Q: The target is a MORN repeat variant from Actinomycetes: MRVNIEDTDEDYNGILHEGVPYTGEVVEIGREGNLISSYHYYSGVADGPYSEWYGKDRPYKQGTIKFGLLIGVNRQWHPNGQLAMEAEYDDMGRQLYRREWDENGVLTHEHVA

The starting antibody Fv, numbered sequentially along each chain, is: VH: EVTLKESGPALVKPTQTLTLTCTFSGFTLLSRRVRVGWIRQPPGKALEWLANIGRNNKKDYNPSLKNRLTISKDTSKNQVVLTMTNMDPVDTATYYCARADIGRFDVWGQGTMVTVSS VL: DIQMTQSPSSLSASVGDRVTITCLASEDISGWLAWYQQKPGKAPKLLIYAADDLESGVPSRFSGSGSGTDYTLTISSLQPEDFATYYCQQGKSDVWTFGGGTKVEIK

Modelled complex:
Amino acid sequence: MRVNIEDTDEDYNGILHEGVPYTGEVVEIGREGNLISSYHYYSGVADGPYSEWYGKDRPYKQGTIKFGLLIGVNRQWHPNGQLAMEAEYDDMGRQLYRREWDENGVLTHEHVA
Amino acid sequence: EVTLKESGPALVKPTQTLTLTCTFSGFTLLSRRVRVGWIRQPPGKALEWLANIGRNNKKDYNPSLKNRLTISKDTSKNQVVLTMTNMDPVDTATYYCARADIGRFDVWGQGTMVTVSS
Amino acid sequence: DIQMTQSPSSLSASVGDRVTITCLASEDISGWLAWYQQKPGKAPKLLIYAADDLESGVPSRFSGSGSGTDYTLTISSLQPEDFATYYCQQGKSDVWTFGGGTKVEIK
């Protein structure tokens, strides 16, 4: 299910909704009614896909979390829509590679484990 | 509706510590995106960024003032507190708190004027 | 930290004029630039973010452009309510910095 971040709270058990550790999607809505953030939780701990946007149809960050660890392919974009960063993590959260590009699409950094 | 309001003393003596509180509504610092920042402006002069604070107590400070600034938050009270030590007449300014989101300050408080004088 | 050089520091213009203000960053900020308007006695107001995105409720005569280190705010037809001081601000790094401001005056 989906709840707005403003209807949540947090304690040592993680994100709460109505006093209970939350399982499901937590979203943030921009001032024009568009989705700007979406994170998934299991029993109050970040777990599942996440996304953030600059605006409608303009991605900022995307990836997947497994019990607080980044896994799989994680991406970030520049404001102009050019891919800025891509990194992939194994199921243990270890970085397999990381690539970064400038606003013109030129590779600026690369590290392969 | 998103609002922020600064509170604190209007007058501070040199060498004293300034404590300012930003009370906000319409958003939460549980957000993975938004932060709260402090900016000051001496009379007739440019804006100067002081500090930002966000989730997980991530704090960023203006390097020229880092030894004098402390920023903290109380997420449950929707408050952010800035302290600045060893105040001097050159620190006389209007102090603003503002909501930060992806590289910009999209909502500002009205500001509070702080005068540093003997 | 990233220095922001804003020019001109002031200008005089008439209602209806096209006004251009520039902001130069000391290193690449990859479009992480905002523009603010401030009227005397008031808090700054966000106009443009991400170099060229217009904030909700801001008139379409305001536009932003630029990339890398060079950025521009344009007012296509200056209105009486546009006489104010304008600031650029970079948000690329953890340390945020403002330009020195541009005062736009009548005449």

A: All structures and outcomes here come from computation, not from measurement.

Q: What happens with heavy-chain Ser31 to Tyr together with light-chain Tyr49 to Arg?

A: Predicted binding is far weaker, so the starting design remains the incumbent. Ser31, in CDR-H1, hydrogen-bonds to target Glu28, while framework Tyr49 only grazes target Tyr54. The variant cannot be placed reliably on the target, and neither substitution can be blamed alone.

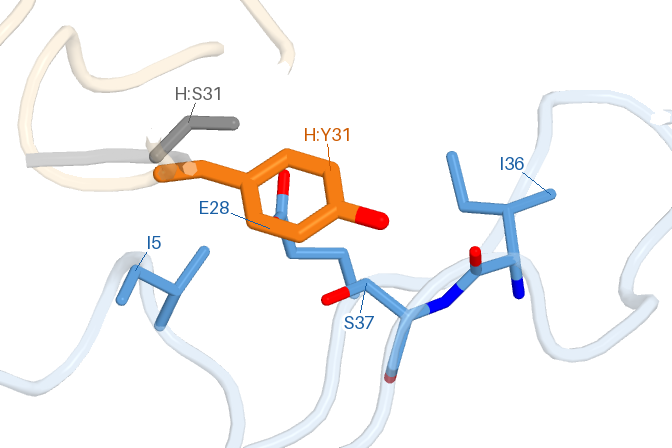
Heavy-chain Ser31 to Tyr is overlaid on the earlier pose near target Ile5, Glu28 and Ile36, with the old side chain gray, the new one orange and target residues blue. Throughout, dashed lines are the polar contacts of just the one model drawn; the text follows the consensus of the predictions, so the two can differ.

Q: And heavy-chain Ser31 to Asn by itself?

A: The calculation strongly disfavors it. No dependable binding mode emerges, which suggests that the site beside target Glu28 suits a small hydroxyl and has little room for a bulkier amide.

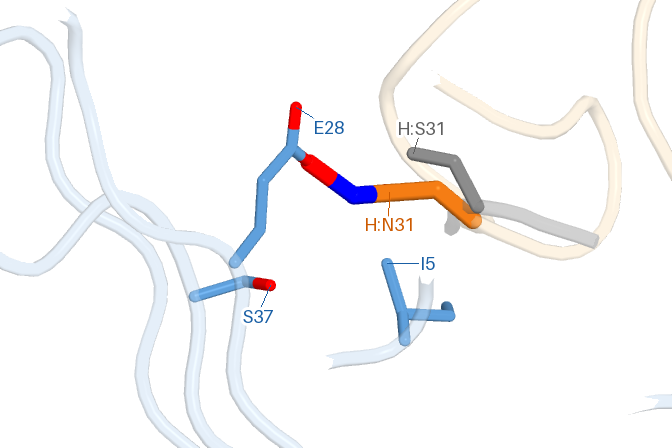
Heavy-chain Ser31 to Asn is shown with target Ile5, Glu28 and Ser37.

Q: What about heavy-chain Thr28 to Ser?

A: Predicted binding is improved, and this variant becomes the incumbent. Thr28, in CDR-H1, rests against target Ile5 and Glu6, whereas serine, a methyl group smaller, makes no lasting contact here. The contacts do not explain the gain.

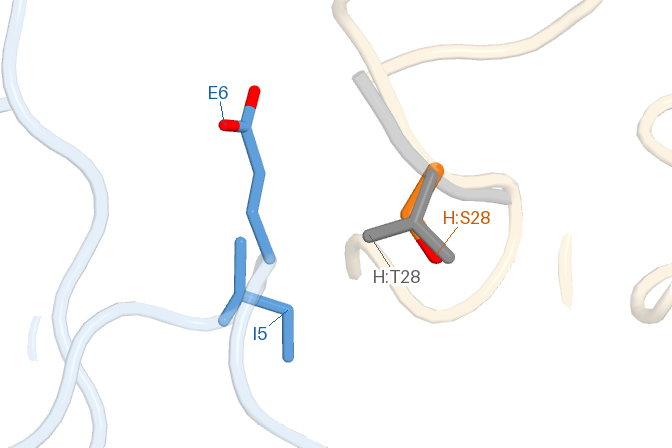
Heavy-chain Thr28 to Ser is shown with target Ile5 and Glu6.

Q: How does light-chain Trp32 to Tyr fare?

A: Predicted binding is stronger, and the substitution is kept. In CDR-L1, tryptophan lies against target Tyr54, Tyr60 and Pro79. Tyrosine gives up Tyr60 but adds a hydrogen bond to Tyr54, so a ring with a polar tip may suit this patch better.

Elsewhere, heavy-chain Arg104 bonds to the backbone of target Tyr54, light-chain Tyr49 meets target Gly55, and light-chain Asp52 forms a salt bridge with target Arg58. Light-chain Ala50 leaves target Pro79, and heavy-chain Arg99 no longer sits near the like charge of target Arg31.

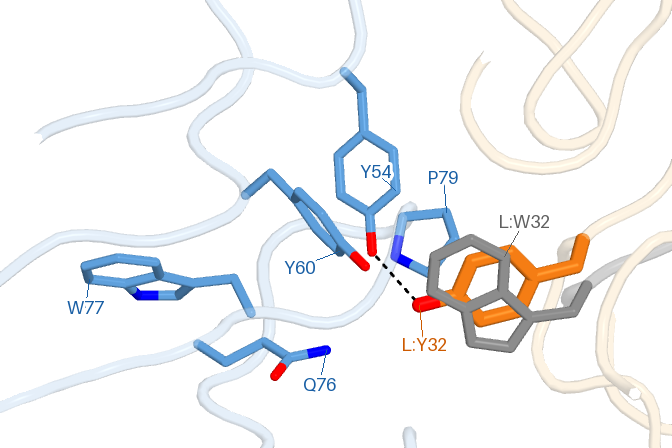
Light-chain Trp32 to Tyr is shown with target Tyr54, Tyr60 and Pro79.

Q: What does light-chain Tyr32 to Asn do?

A: It sharply reduces predicted binding, so tyrosine stays. The variant has no reliable pose. Asparagine can form hydrogen bonds, but probably cannot replace an aromatic face against target Tyr54 and Pro79.

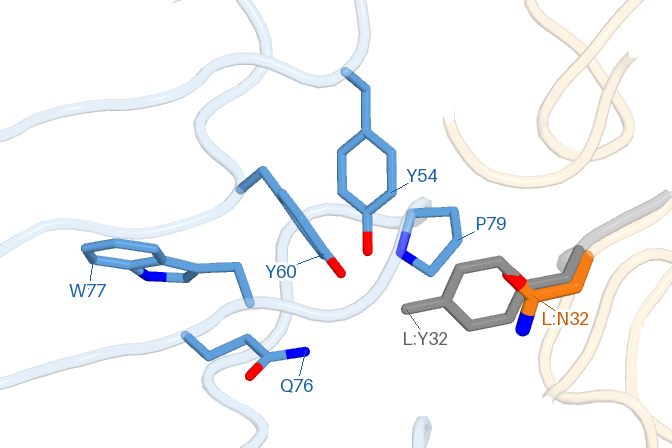
Light-chain Tyr32 to Asn is overlaid on the earlier pose near target Tyr54, Tyr60 and Pro79.

Q: What about heavy-chain Ser31 to Asp with light-chain Asp53 to Pro?

A: The pair is heavily disfavored by the calculation, and its placement is uncertain. In the incumbent, Ser31 bonds to target Glu28, and Asp53, in CDR-L2, pairs with target Arg58. The new aspartate might repel Glu28 and proline might distort its loop, but their effects cannot be separated.

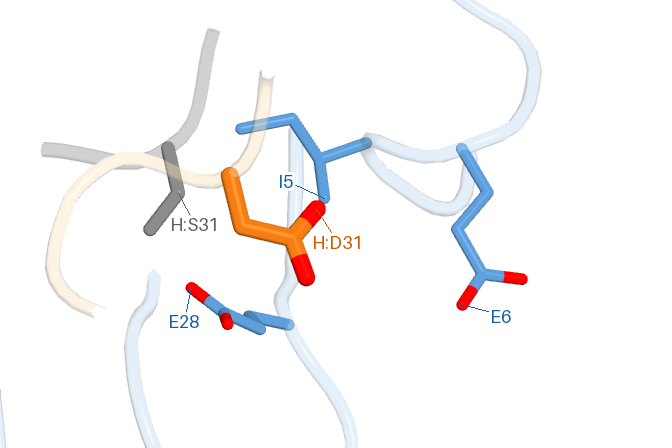
Heavy-chain Ser31 to Asp is shown with target Ile5, Glu6 and Glu28.

Q: And heavy-chain Ile102 to Leu, in CDR-H3?

A: Predicted binding is weaker, so isoleucine stays. Both side chains sit against target Tyr54 and Tyr60. With leucine, however, heavy-chain Arg104 loses its bond to the Tyr54 backbone and light-chain Tyr49 leaves target Gly55. The different branching may unsettle these neighbors.

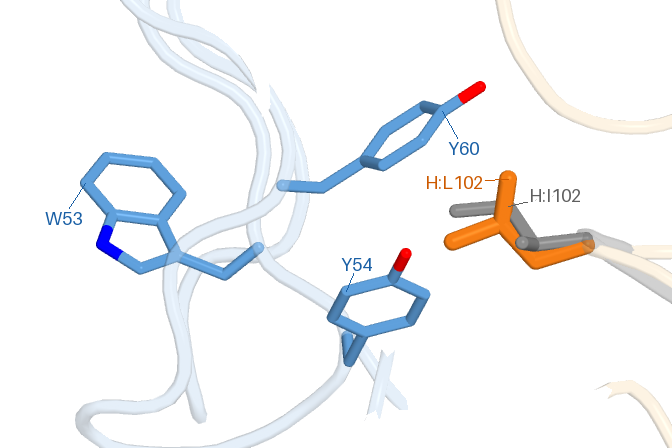
Heavy-chain Ile102 to Leu is shown with target Trp53, Tyr54 and Tyr60.

Q: What comes of light-chain Glu55 to Asp?

A: The calculation favors it, making it the incumbent. Either acid at this CDR-L2 position forms a salt bridge with target Arg31. That arginine now lies near heavy-chain Arg99 and loses a bond to the backbone of heavy-chain Asp106, so the contacts give no clear reason for preferring the shorter acid.

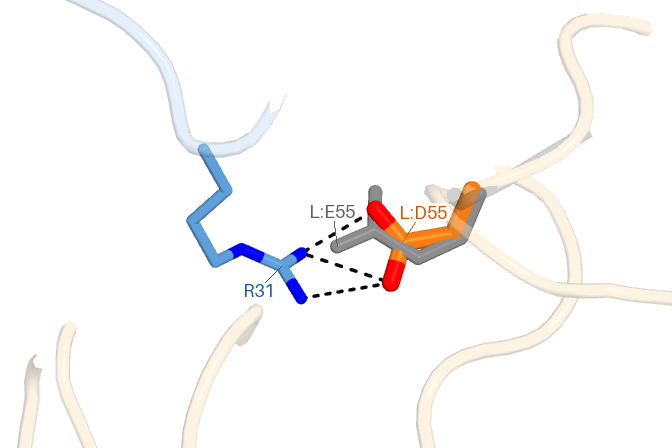
Light-chain Glu55 to Asp is shown with target Arg31.

Q: How about heavy-chain Arg33 to Phe?

A: Predicted binding is much weaker, with no trustworthy pose, and arginine stays. From CDR-H1, Arg33 hydrogen-bonds to the target backbone at Ile36, Trp53 and Tyr54, leans on Ile36 and forms a salt bridge with target Glu52. Phenylalanine offers neither the charge nor the donors, which probably accounts for the loss.

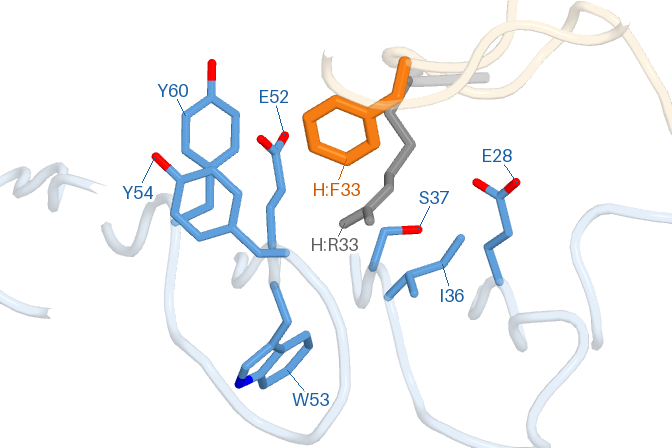
Heavy-chain Arg33 to Phe is shown with target Ile36, Glu52, Trp53 and Tyr54.

Q: And heavy-chain Phe27 to His?

A: Predicted binding is greatly reduced, and the incumbent stands. Either ring only brushes target Glu6. Heavy-chain Arg33 loses its bond to target Tyr54, while heavy-chain Asp106 regains its bond to target Arg31. That hardly explains so large a drop; perhaps phenylalanine supports the shape of CDR-H1.

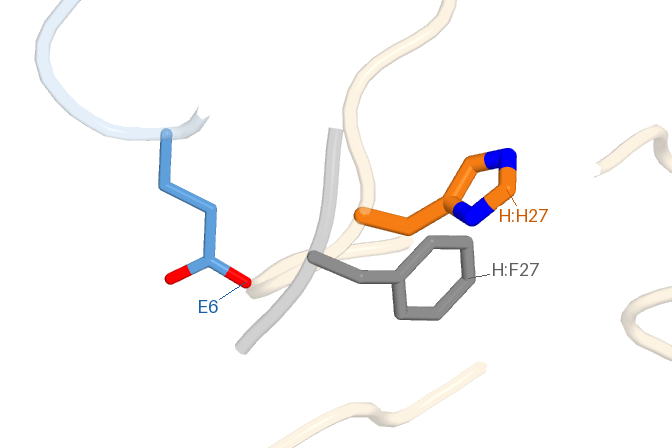
Heavy-chain Phe27 to His is shown with target Glu6.

Q: What does heavy-chain Val34 to Arg do?

A: It gives stronger predicted binding and is carried forward. Valine at this CDR-H1 position has no consistent target partner. Arginine reaches far enough to form a salt bridge with target Glu28 and a hydrogen bond to the backbone of target Ile29, plausibly explaining the gain. The backbone of light-chain Leu54 also bonds to target Lys56.

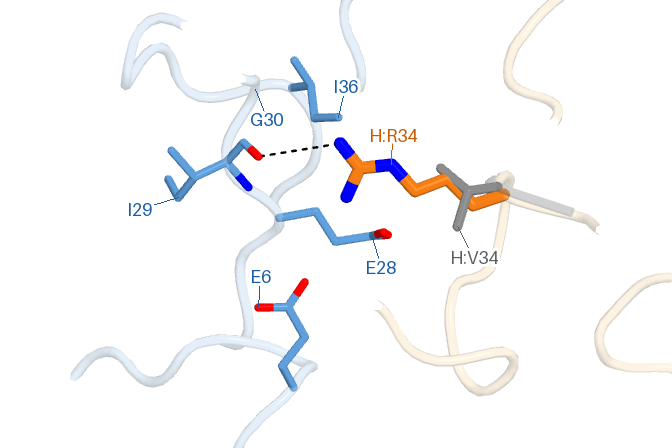
Heavy-chain Val34 to Arg is shown with target Glu28, Ile29 and Ile36.

Q: And next door, heavy-chain Arg35 to Lys?

A: Predicted binding is essentially unchanged, so arginine stays. The substitution preserves the charge, and neither residue engages the target steadily.

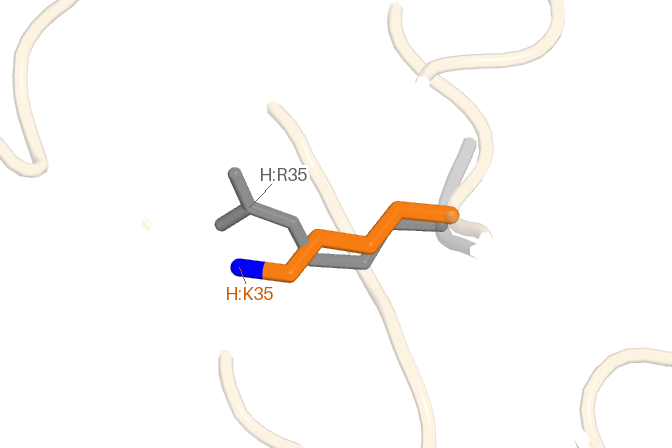
Heavy-chain Arg35 to Lys is shown with no target residue close enough to draw.

Q: How does light-chain Asp55 to Trp fare?

A: It is disfavored by the calculation and is not kept. The salt bridge with target Arg31 gives way to packing by the tryptophan and light-chain Ser56. Heavy-chain Arg33 also loses its bond to target Tyr54, and light-chain Tyr49 leaves target Gly55. Arg31 seems better served by an opposite charge than by a large ring.

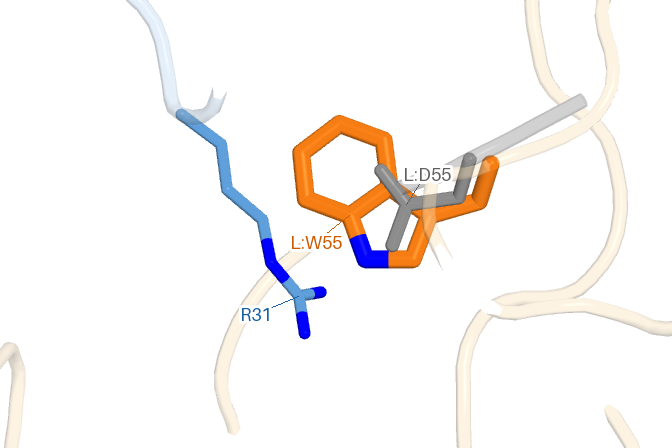
Light-chain Asp55 to Trp is shown with target Arg31.

Q: What about heavy-chain Arg99 to Gln, in CDR-H3?

A: Predicted binding stays about level, and the incumbent remains. Glutamine removes a positive charge near target Arg31, which now pairs with heavy-chain Asp106. Hydrogen bonds also appear between heavy-chain Phe27 and target Glu6, and between light-chain Tyr49 and target Lys56. Why these apparent gains bring no advantage is unclear.

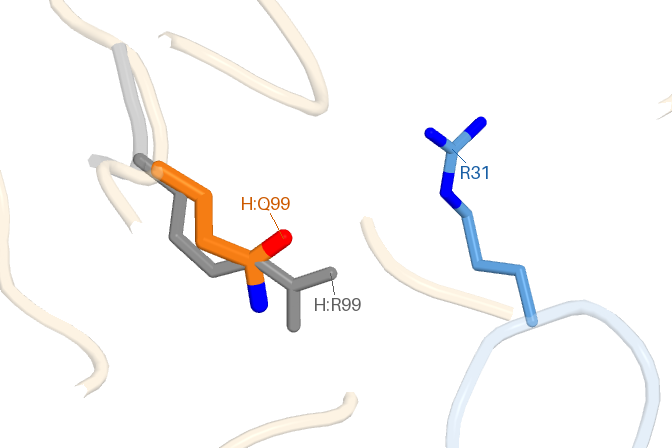
Heavy-chain Arg99 to Gln is shown with target Arg31.

Q: What happens with heavy-chain Arg34 to Ile plus light-chain Asp53 to Ala?

A: Predicted binding is improved, and both enter the incumbent. Ile34 only skims target Glu28, giving up the salt bridge and the bond to target Ile29. Ala53 rests against target Arg58 in place of a salt bridge. Heavy-chain Ser28 gains contact with target Ile5, while hydrogen bonds from heavy-chain Arg33 to target Tyr54 and light-chain Leu54 to target Lys56 disappear. Burying less charge might help, but the contacts do not settle it, and neither substitution can be credited alone.

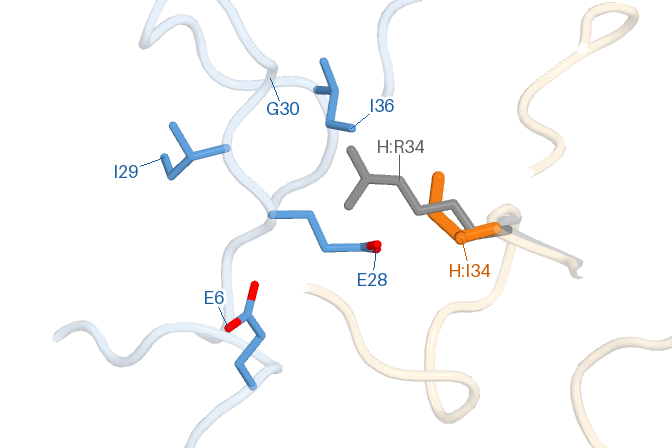
Heavy-chain Arg34 to Ile is shown with target Glu28, Ile29 and Ile36.

Q: And light-chain Ser30 to Lys?

A: Predicted binding is about the same, so serine stays. Both residues, in CDR-L1, only graze target Pro79 and Glu103, and lysine forms no salt bridge. Light-chain Tyr49 gains packing against target Tyr54, while light-chain Gly68 loses its backbone bond to Glu103.

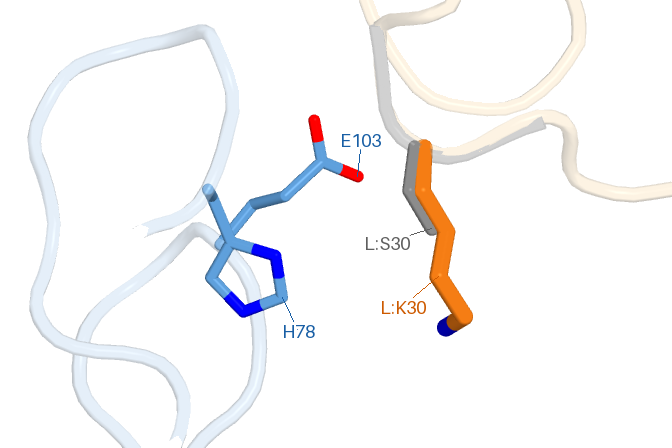
Light-chain Ser30 to Lys is shown with target His78 and Glu103.

Q: Which design comes out best overall?

A: It carries heavy-chain Ser28 and Ile34 with light-chain Tyr32, Ala53 and Asp55: VH: EVTLKESGPALVKPTQTLTLTCTFSGFSLLSRRIRVGWIRQPPGKALEWLANIGRNNKKDYNPSLKNRLTISKDTSKNQVVLTMTNMDPVDTATYYCARADIGRFDVWGQGTMVTVSS VL: DIQMTQSPSSLSASVGDRVTITCLASEDISGYLAWYQQKPGKAPKLLIYAADALDSGVPSRFSGSGSGTDYTLTISSLQPEDFATYYCQQGKSDVWTFGGGTKVEIK

Its predicted binding is far stronger than that of the start, and its interface is modelled with confidence.

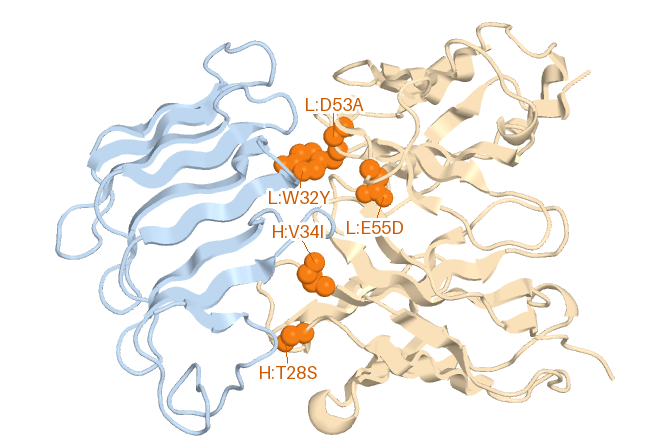
The whole final complex is shown with the target pale blue, the binder pale orange and side chains that differ from the start as orange spheres.

Q: What does this target want from a binder?

A: In the heavy chain, the predictions favor a small hydroxyl at Ser31 for target Glu28, Arg33 for target Glu52 and the nearby backbone, and beta-branched Ile102 against target Tyr54 and Tyr60. Heavy-chain Leu30, Arg32 and Arg55 also contact the target, though no variant tests them.

In the light chain, they favor Tyr32 against target Tyr54 and Pro79, and a short acid, Asp55, for target Arg31. They also prefer heavy-chain Ser28 and, as a pair, nonpolar heavy-chain Ile34 and light-chain Ala53.

They disfavor enlarging heavy-chain Ser31, replacing heavy-chain Phe27 with histidine, removing the ring of light-chain Tyr32, or trading the charge of heavy-chain Arg33 or light-chain Asp55 for an aromatic. Elsewhere, an added salt bridge does not guarantee stronger predicted binding.